# Designing a minibinder for a Micromonosporaceae protein

How can a small protein grip a surface that mixes oily side chains, charged groups and exposed backbone? Covering hydrocarbon is generally favorable, but a polar group stripped of water needs a new partner. A 65-residue minibinder faces this problem on its target, a putative restriction endonuclease domain-containing protein from Micromonosporaceae.

Target sequence: MAGGWTTDDLDAFPEDGYRRELLDGVLMTSPSPTNIHQIIAGRLMVALEESCPDDLQVTQGVEIRVSKRRSFIPDVLVTTGTQRRTSKYEPHEVMLAVEIVSDGSQTMDRITKPALYAQAGIPYYWRIETDKVIVVHTQKIDLTDEIYQPTGQFADVVKIDEPWPISSLVSRLTPRHYRAG

Starting binder: MKPKPDFSIKSAVEADEKAKKENGGKPGWVIFPDPNKPIVISDEEEFAKFIDFVEKEIEKLKKEQ

A model of the two together, with the target as the first chain:
Amino acid sequence: MAGGWTTDDLDAFPEDGYRRELLDGVLMTSPSPTNIHQIIAGRLMVALEESCPDDLQVTQGVEIRVSKRRSFIPDVLVTTGTQRRTSKYEPHEVMLAVEIVSDGSQTMDRITKPALYAQAGIPYYWRIETDKVIVVHTQKIDLTDEIYQPTGQFADVVKIDEPWPISSLVSRLTPRHYRAG
Amino acid sequence: MKPKPDFSIKSAVEADEKAKKENGGKPGWVIFPDPNKPIVISDEEEFAKFIDFVEKEIEKLKKEQ
């Protein structure tokens, strides 16, 4: 019981709009998202919702409470939830976690979160790269090794059969007049 | 498990507010490895090194238990 932070500590923070996450007792406040990031997240939610099965829910920015000392907030989520009112999910309620990579989150989204989401047993993980062009990287858990295996890399059309049949133009995620720097 | 005392929570909130103002709205992580010792990291390479360091230190502590 080191002197680290816990999910009880998270519950004690005011609702001040900061996104606070826990990495094994280390409290982290993420940088504010850009407008581009938020637009992509919103368009992704719409694209996923169009074909999302009735027994799943698409949402955004809701905490996944992995343990007392490990908690993360994906940009977009698909959950199997019971439709209860909640500010947080347990890992078994999450079908897909999505992170949209920005300048301040590259290591977190490419390395740290996928490793931790896989250890938590979350079946699918998408990473959306936004440098130059938008590329959707899809991944599925290998439960034996508790790591994600790539299932696709899409720059034009996301076309996959899991977690459900999804066919969507990547251009739908692209903000109006978007030019990657 | 009880949350940390009010002064620790208030200190973390104040550190978040200060970092936001001083960083001019630019992206940056505020990290609290210790309730009273916030660290602001805006450089992706420095952030990656810090996260790697934290993960390795945590693994050492788990093995010593």
């Amino acid at each position: 019981m080191a002197g680290g932070w816990t999910t009880d500590d998270l519950d004690a923070f005011p609702e001040d709009g900061y996104r606070r996450e826990l990495l094994d007792g280390v409290l982290m406040t993420s940088p504010s998202p850009t407008n581009i990031h938020q637009i992509i997240a919103g368009r992704l939610m719409v694209a996923l919702e169009e074909s999302c099965p009735d027994d799943l829910q698409v949402t955004q920015g809701v905490e996944i409470r992995v343990s007392k000392r490990r908690s993360f907030i994906p940009d977009v989520l698909v959950t199997t939830g019971t439709q209860r009112r909640t500010s947080k999910y347990e890992p078994h309620e999450v079908m897909l976690a999505v992170e949209i990579v920005s300048d301040g989150s590259q290591t977190m989204d490419r390395i740290t979160k996928p490793a931790l989401y896989a250890q938590a047993g979350i079946p699918y993980y998408w990473r959306i790269e936004t440098d130059k062009v938008i590329v959707v990287h899809t991944q599925k858990i290998d439960l034996t090794d508790e790591i994600y295996q790539p299932t696709g890399q899409f720059a034009d059309v996301v076309k996959i059969d899991e977690p459900w049949p999804i066919s969507s133009l990547v251009s739908r995620l692209t903000p109006r007049h978007y030019r990657a720097g | 498990m009880k949350p940390k005392p009010d002064f620790s929570i208030k200190s973390a909130v104040e550190a978040d507010e200060k970092a936001k103002k001083e960083n001019g709205g630019k992206p940056g992580w505020v990290i609290f490895p210790d309730p009273n010792k916030p660290i602001v990291i805006s450089d992706e390479e420095e952030f990656a090194k810090f996260i790697d360091f934290v993960e390795k230190e945590i693994e050492k502590l788990k093995k010593e238990q």

All structures and outcomes here come from computer prediction, and real binding may differ. Mutations are always in the binder, and each mutant is built on and compared with the baseline, the best design so far.

## 1. G28V and P33R

Binder loop residues Gly28 and Pro33 only graze the target, near its Pro31 and Val26 respectively. What do valine and arginine do here?

Result: The mutant scores above the start and becomes the baseline. Val28 remains peripheral, while Arg33 rests on target Val26, probably using its hydrocarbon stem. Binder Pro27 also reaches target Asp103 and Gly104. Either mutation could be responsible.

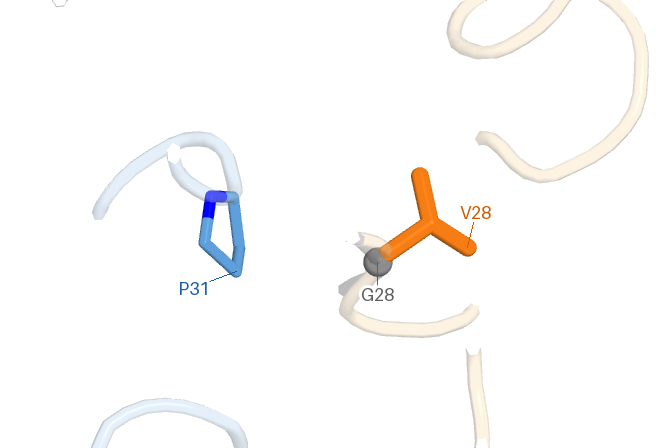
G28V beside target Pro31, with the old side chain gray, the new one orange and target residues blue. Each close-up shows one of several predicted models, with close polar atoms joined by dashes; the text goes by what most predictions agree on, which may be fewer bonds.

## 2. D16L, V28E and W29H

Asp16, in the binder's first helix, forms a salt bridge with target Arg20 and a hydrogen bond with Thr29. Beside the peripheral Val28, binder strand residue Trp29 covers target Met28 through Pro31, Gly104 and Met108. How does replacing all three turn out?

Result: Computed binding drops sharply, and no reliable pose emerges. Losing both a charge pair and a broad ring may be too much, but the causes cannot be separated.

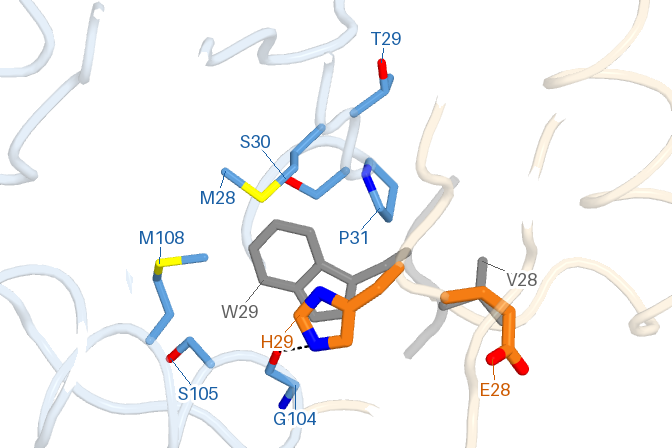
W29H and V28E with target Met28 through Pro31, Gly104 and Met108.

## 3. K21A and W29Y

Binder Lys21 has no lasting target contact, while Trp29 both packs broadly and hydrogen-bonds to the backbone of target Gly104. What follows from alanine and tyrosine?

Result: This is a far poorer predicted binder. Tyr29 keeps the hydrogen bond but leaves target Met28 and Thr29, plausibly because its ring is smaller. Ala21 makes no steady contact, though it could matter indirectly.

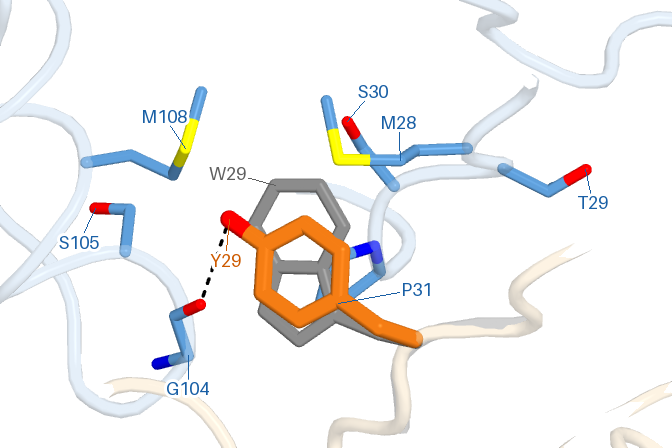
W29Y with target Met28 through Pro31, Gly104 and Met108.

## 4. D16V, V30I and F32Y

Binder Asp16 pairs with target Arg20. In the binder's strand, Val30 and Phe32 form backbone hydrogen bonds with target Thr29 and Leu27, and Phe32 packs against target Trp5 and Leu27. What is the combined effect?

Result: The mutant scores far below the baseline, with no dependable pose to inspect. The lost charge or altered side chains along the paired strand could be the cause.

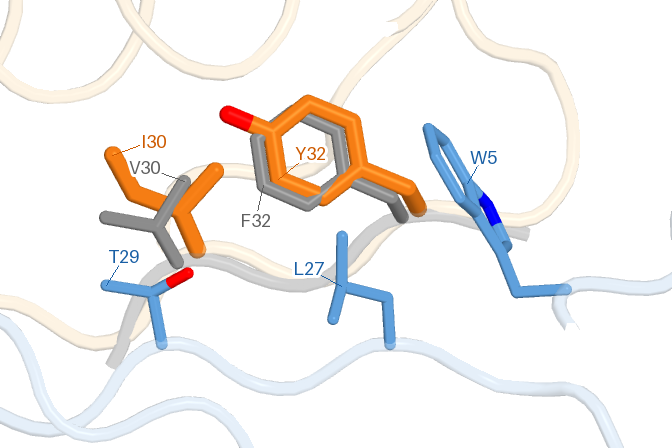
F32Y and V30I with target Trp5, Leu27 and Thr29.

## 5. W29Y

Binder Trp29 spans a target strand and the region around target Gly104 and Met108. How does tyrosine fare on its own?

Result: Predicted affinity falls. Tyr29 packs only on target Ser30 and Pro31 and loses the bond to Gly104, suggesting that the larger indole fits better. The steeper fall in mutant 3 hints that K21A adds a cost, which its contacts do not explain.

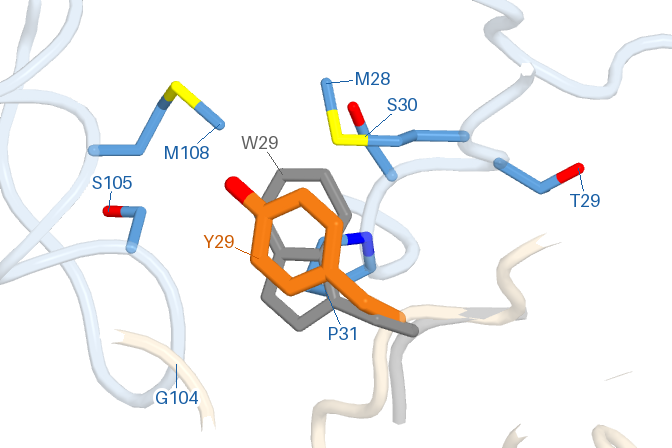
W29Y with target Met28 through Pro31, Gly104 and Met108.

## 6. I9V, F50Y and E55Y

Ile9, in the binder's first helix, touches target Ala12 and Phe13. In its second helix, Phe50 lies on target Val26 and Glu55 brushes target Thr112. Which way does this trio move the prediction?

Result: Computed binding goes up, and all three mutations carry forward. Val9 keeps the same partners, and Tyr50 loses steady contact. Tyr55 packs against target Leu23, Ala115 and Leu116 and hydrogen-bonds to Gln119. A ring with a polar tip suits that mixed patch, making E55Y the likeliest contributor, though it is not tested alone.

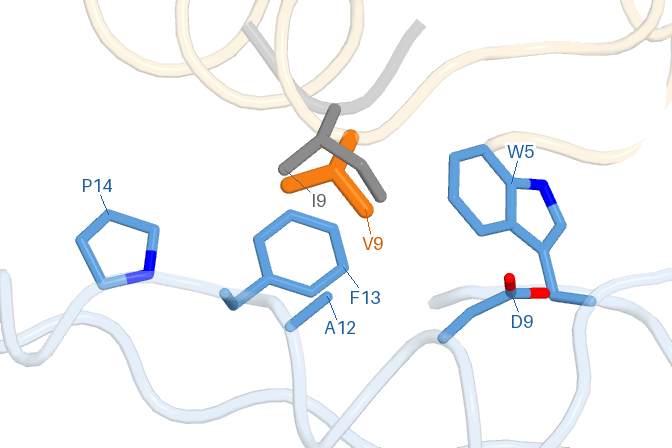
I9V with target Trp5, Asp9, Ala12, Phe13 and Pro14.

## 7. K20L, F32M and E45Q

Binder Lys20 skims target Tyr18, and Phe32 sits against target Trp5 and Leu27. Glu45, in the binder's second helix, hydrogen-bonds to target Gly104, Gln106 and Thr107. What happens when all three change?

Result: The mutant is a poorer predicted binder. Leu20 stays marginal and Met32 keeps the old partners, but Gln45 bonds only to the backbone of target Gly104. A carboxylate may suit the backbone NH groups at the start of this target helix better, although losing the Phe32 ring could also count.

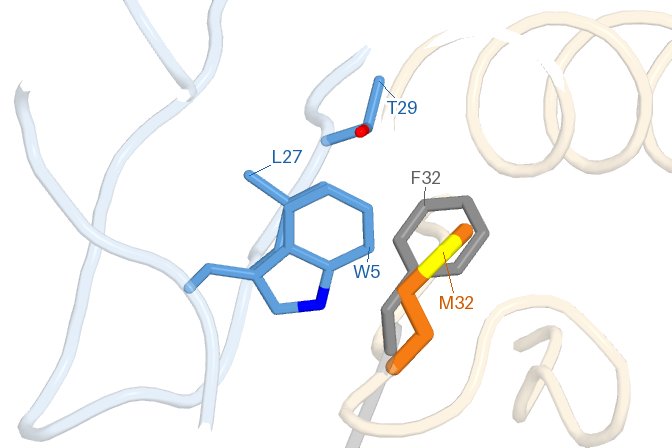
F32M with target Trp5, Leu27 and Thr29.

## 8. D52L

Asp52, in the binder's second helix, touches target Thr107 and hydrogen-bonds to Thr112. How does leucine compare?

Result: D52L is predicted to strengthen binding and joins the baseline. Leu52 gives up the hydrogen bond but packs on target Thr107 and Ile111. Covering this largely nonpolar helix face seems worth more than a bond that requires partly burying a charge.

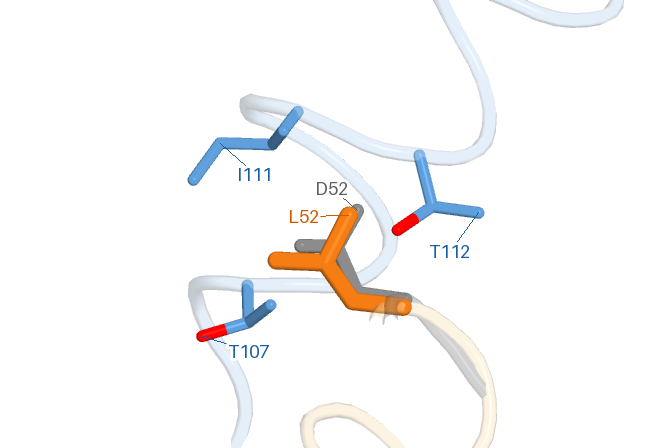
D52L with target Thr107, Ile111 and Thr112.

## 9. S8N, P35Q and L52V

Binder Ser8 grazes target Trp5, loop residue Pro35 has no steady partner, and Leu52 covers target Thr107 and Ile111. Where does this combination land?

Result: It scores below the baseline. Asn8 and Gln35 add no contacts, while Val52 loses target Ile111 and only brushes Thr107 and Thr112. Hydrophobicity alone may not suffice, since valine is shorter than leucine and less suited to a helix.

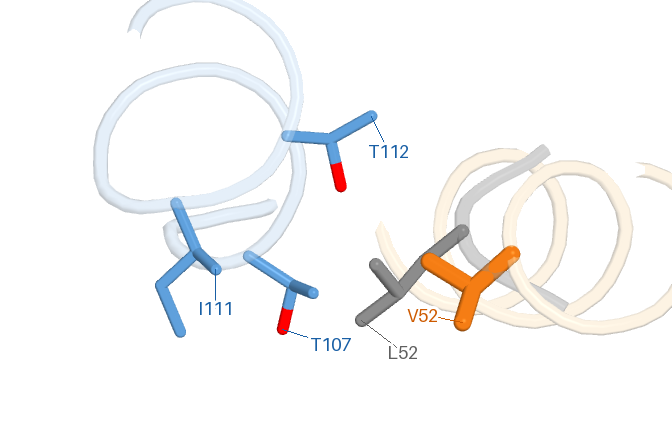
L52V with target Thr107, Ile111 and Thr112.

## 10. I58V

Ile58, late in the binder's second helix, meets target Leu23 and Asp24. What does removing one carbon do?

Result: Predicted affinity is about unchanged, so Ile58 stays. Val58 keeps target Asp24 but loses Leu23, suggesting that this edge contact contributes little.

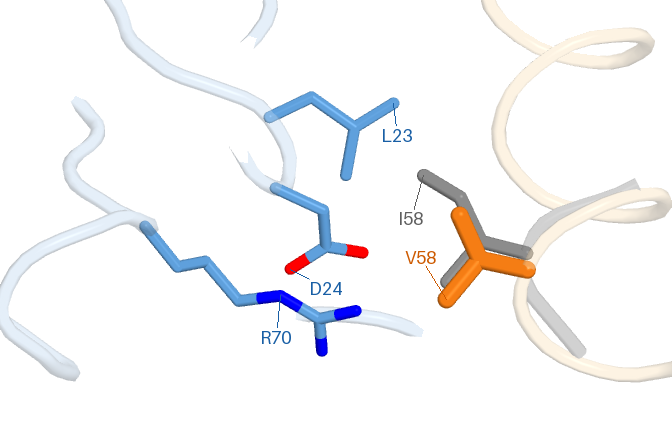
I58V with target Leu23, Asp24 and Arg70.

## 11. E44L and K49R

In the binder's second helix, Glu44 hydrogen-bonds to target Ser102 and touches Ser105, while Lys49 leans on target Thr107. How do leucine and arginine perform?

Result: Predicted affinity falls steeply. Leu44 reaches target Met108 and makes a backbone bond with Gly104, but the Ser102 bond disappears. Arg49 barely meets target Thr107, binder Leu52 loses that residue, and binder Ile51 leaves both target Met28 and Met108. The helix appears to shift, perhaps because a polar anchor is gone, though K49R may share responsibility.

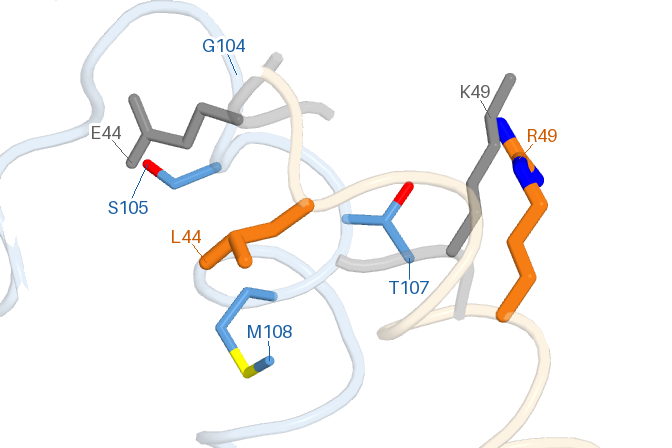
E44L and K49R with target Gly104, Ser105, Thr107 and Met108, the old binder overlaid on the new pose.

## 12. D6V and V9P

Binder loop residue Asp6 has no regular partner, and Val9 contacts target Asp9, Ala12 and Phe13. What comes of valine and proline?

Result: Computed binding holds roughly level, and neither mutation is kept. Val6 stays out of the interface, while Pro9 adds target Trp5. Proline is often tolerated in a helix's first turn, which may apply here.

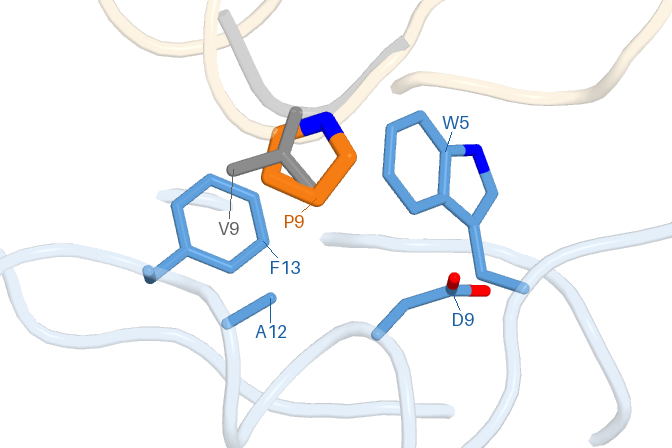
V9P with target Trp5, Asp9, Ala12 and Phe13.

## 13. V28L and F32Y

Binder Val28 lies lightly beside target Thr29 through Pro31, and Phe32 packs on target Trp5 and Leu27. What is the effect of slightly enlarging each?

Result: The pair is predicted to weaken binding greatly. The contacts do not show why: Leu28 remains peripheral, and Tyr32 keeps its partners and adds a backbone bond to target Trp5. An added hydroxyl may be costly in this nonpolar spot, consistent with mutant 4, but F32Y is not isolated in either.

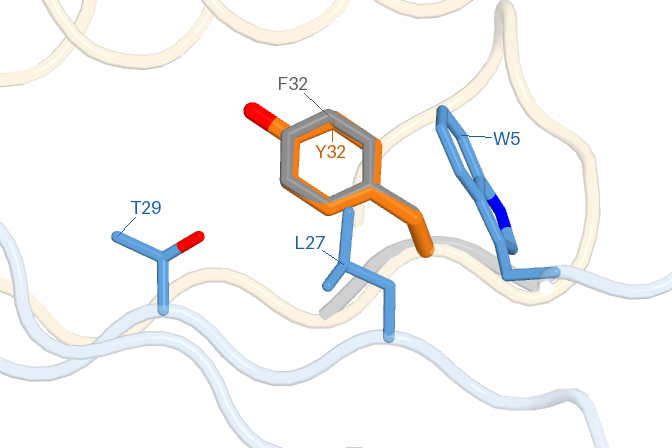
F32Y with target Trp5, Leu27 and Thr29.

## 14. S8T and V9P

Binder Ser8 just reaches target Trp5, next to where Val9 meets target Asp9, Ala12 and Phe13. How does this pairing compare?

Result: It scores about even with the baseline, which stands. Thr8 is as marginal as serine, and Pro9 again picks up target Trp5 without evident benefit.

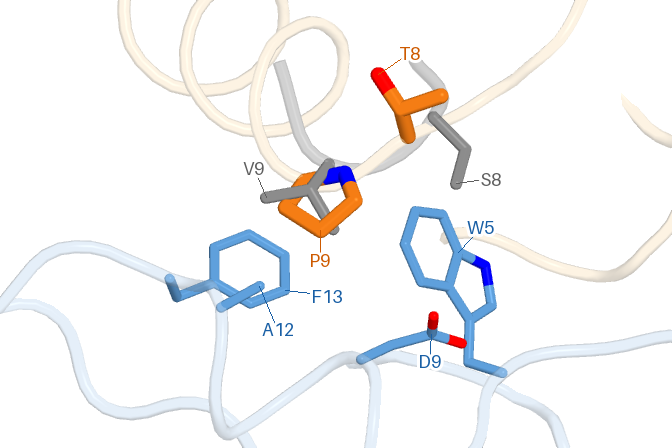
V9P and S8T with target Trp5, Asp9, Ala12 and Phe13.

## 15. F47L and Y55F

In the binder's second helix, Phe47 packs against target Met28 and Met108. Tyr55 covers target Leu23, Ala115 and Leu116 and bonds to Gln119. What happens when both are trimmed?

Result: Computed binding goes down. Leu47 only grazes the methionines. Phe55 keeps target Leu23 and Leu116 and gains Thr112, but loses Ala115 and, lacking a hydroxyl, the Gln119 bond. Looser packing, the missing bond or both could account for the decline.

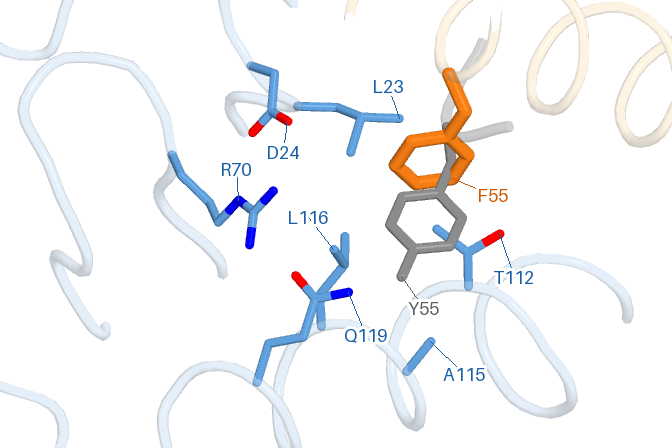
Y55F with target Leu23, Thr112, Ala115, Leu116 and Gln119.

## 16. D16V and F47Y

Binder Asp16 packs on target Tyr18, bonds to Thr29 and pairs with Arg20, while Phe47 touches target Met28 and Met108. What do valine and tyrosine bring?

Result: The mutant is an about equally good predicted binder and is not adopted. Val16 packs on target Tyr18 and Thr29 without the polar bonds, and Tyr47 retains only Met108. Unless the mutations offset each other, the salt bridge looks dispensable on this baseline, casting doubt on its role in mutants 2 and 4.

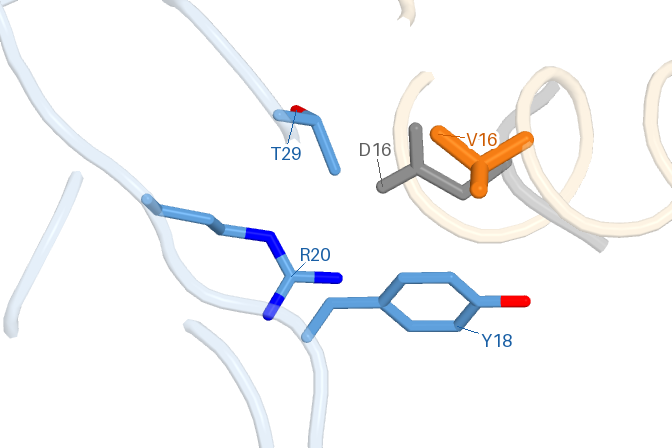
D16V with target Tyr18, Arg20 and Thr29.

## 17. V9P

Binder Val9 rests against target Asp9, Ala12 and Phe13. What does proline do by itself?

Result: Predicted affinity barely moves, and Val9 remains. Pro9 trades target Asp9 for Trp5, so either compact nonpolar side chain seems adequate.

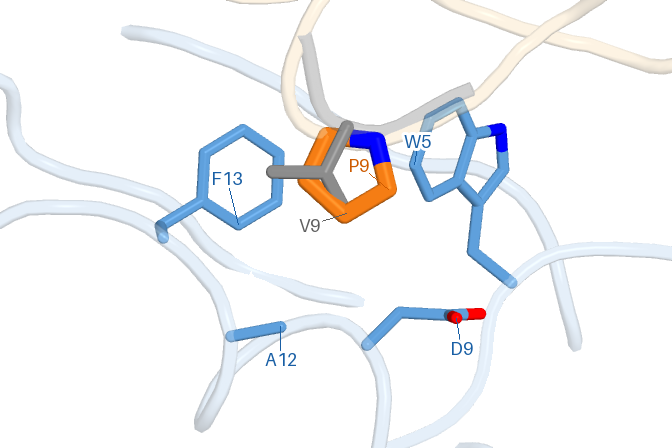
V9P with target Trp5, Asp9, Ala12 and Phe13.

## What this target wants

The best design is mutant 8, carrying I9V, G28V, P33R, F50Y, D52L and E55Y. It scores far above the start, with a confidently predicted interface.

Final binder: MKPKPDFSVKSAVEADEKAKKENGGKPVWVIFRDPNKPIVISDEEEFAKYILFVYKEIEKLKKEQ

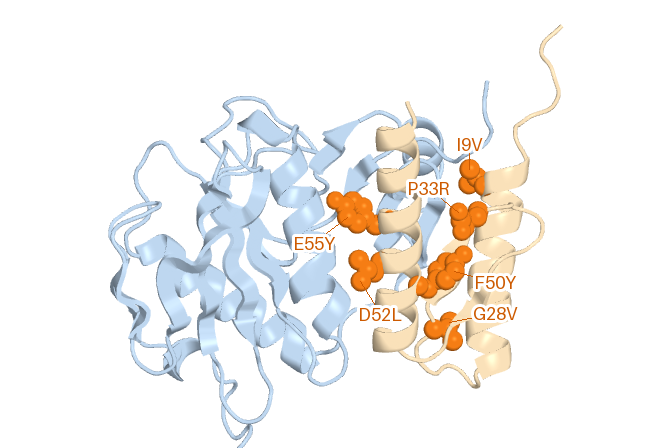
The final complex, with the target pale blue, the binder pale orange and the changed side chains as orange spheres.

The predictions favor a binder strand whose positions 30 and 32 pair with the backbone of target Thr29 and Leu27. Tryptophan is preferred over tyrosine at binder position 29, and phenylalanine is the safest choice at 32, against target Trp5 and Leu27.

Along the binder's second helix, they favor an aromatic ring at 47 and isoleucine at 51 by the target methionines, leucine at 52 against target Ile111, and tyrosine at 55 reaching target Gln119. Binder Glu44 and Glu45 supply hydrogen bonds to the target's Ser102 to Thr107 stretch. Of these preferences, only Leu52 rests on a single mutation. Binder positions 9, 16 and 58 appear more forgiving.

The changes to avoid, judging mostly from combined mutants, are shrinking the side chains at binder positions 29, 47 or 52, adding a hydroxyl at 32, removing the one at 55, and giving up the glutamates at 44 and 45.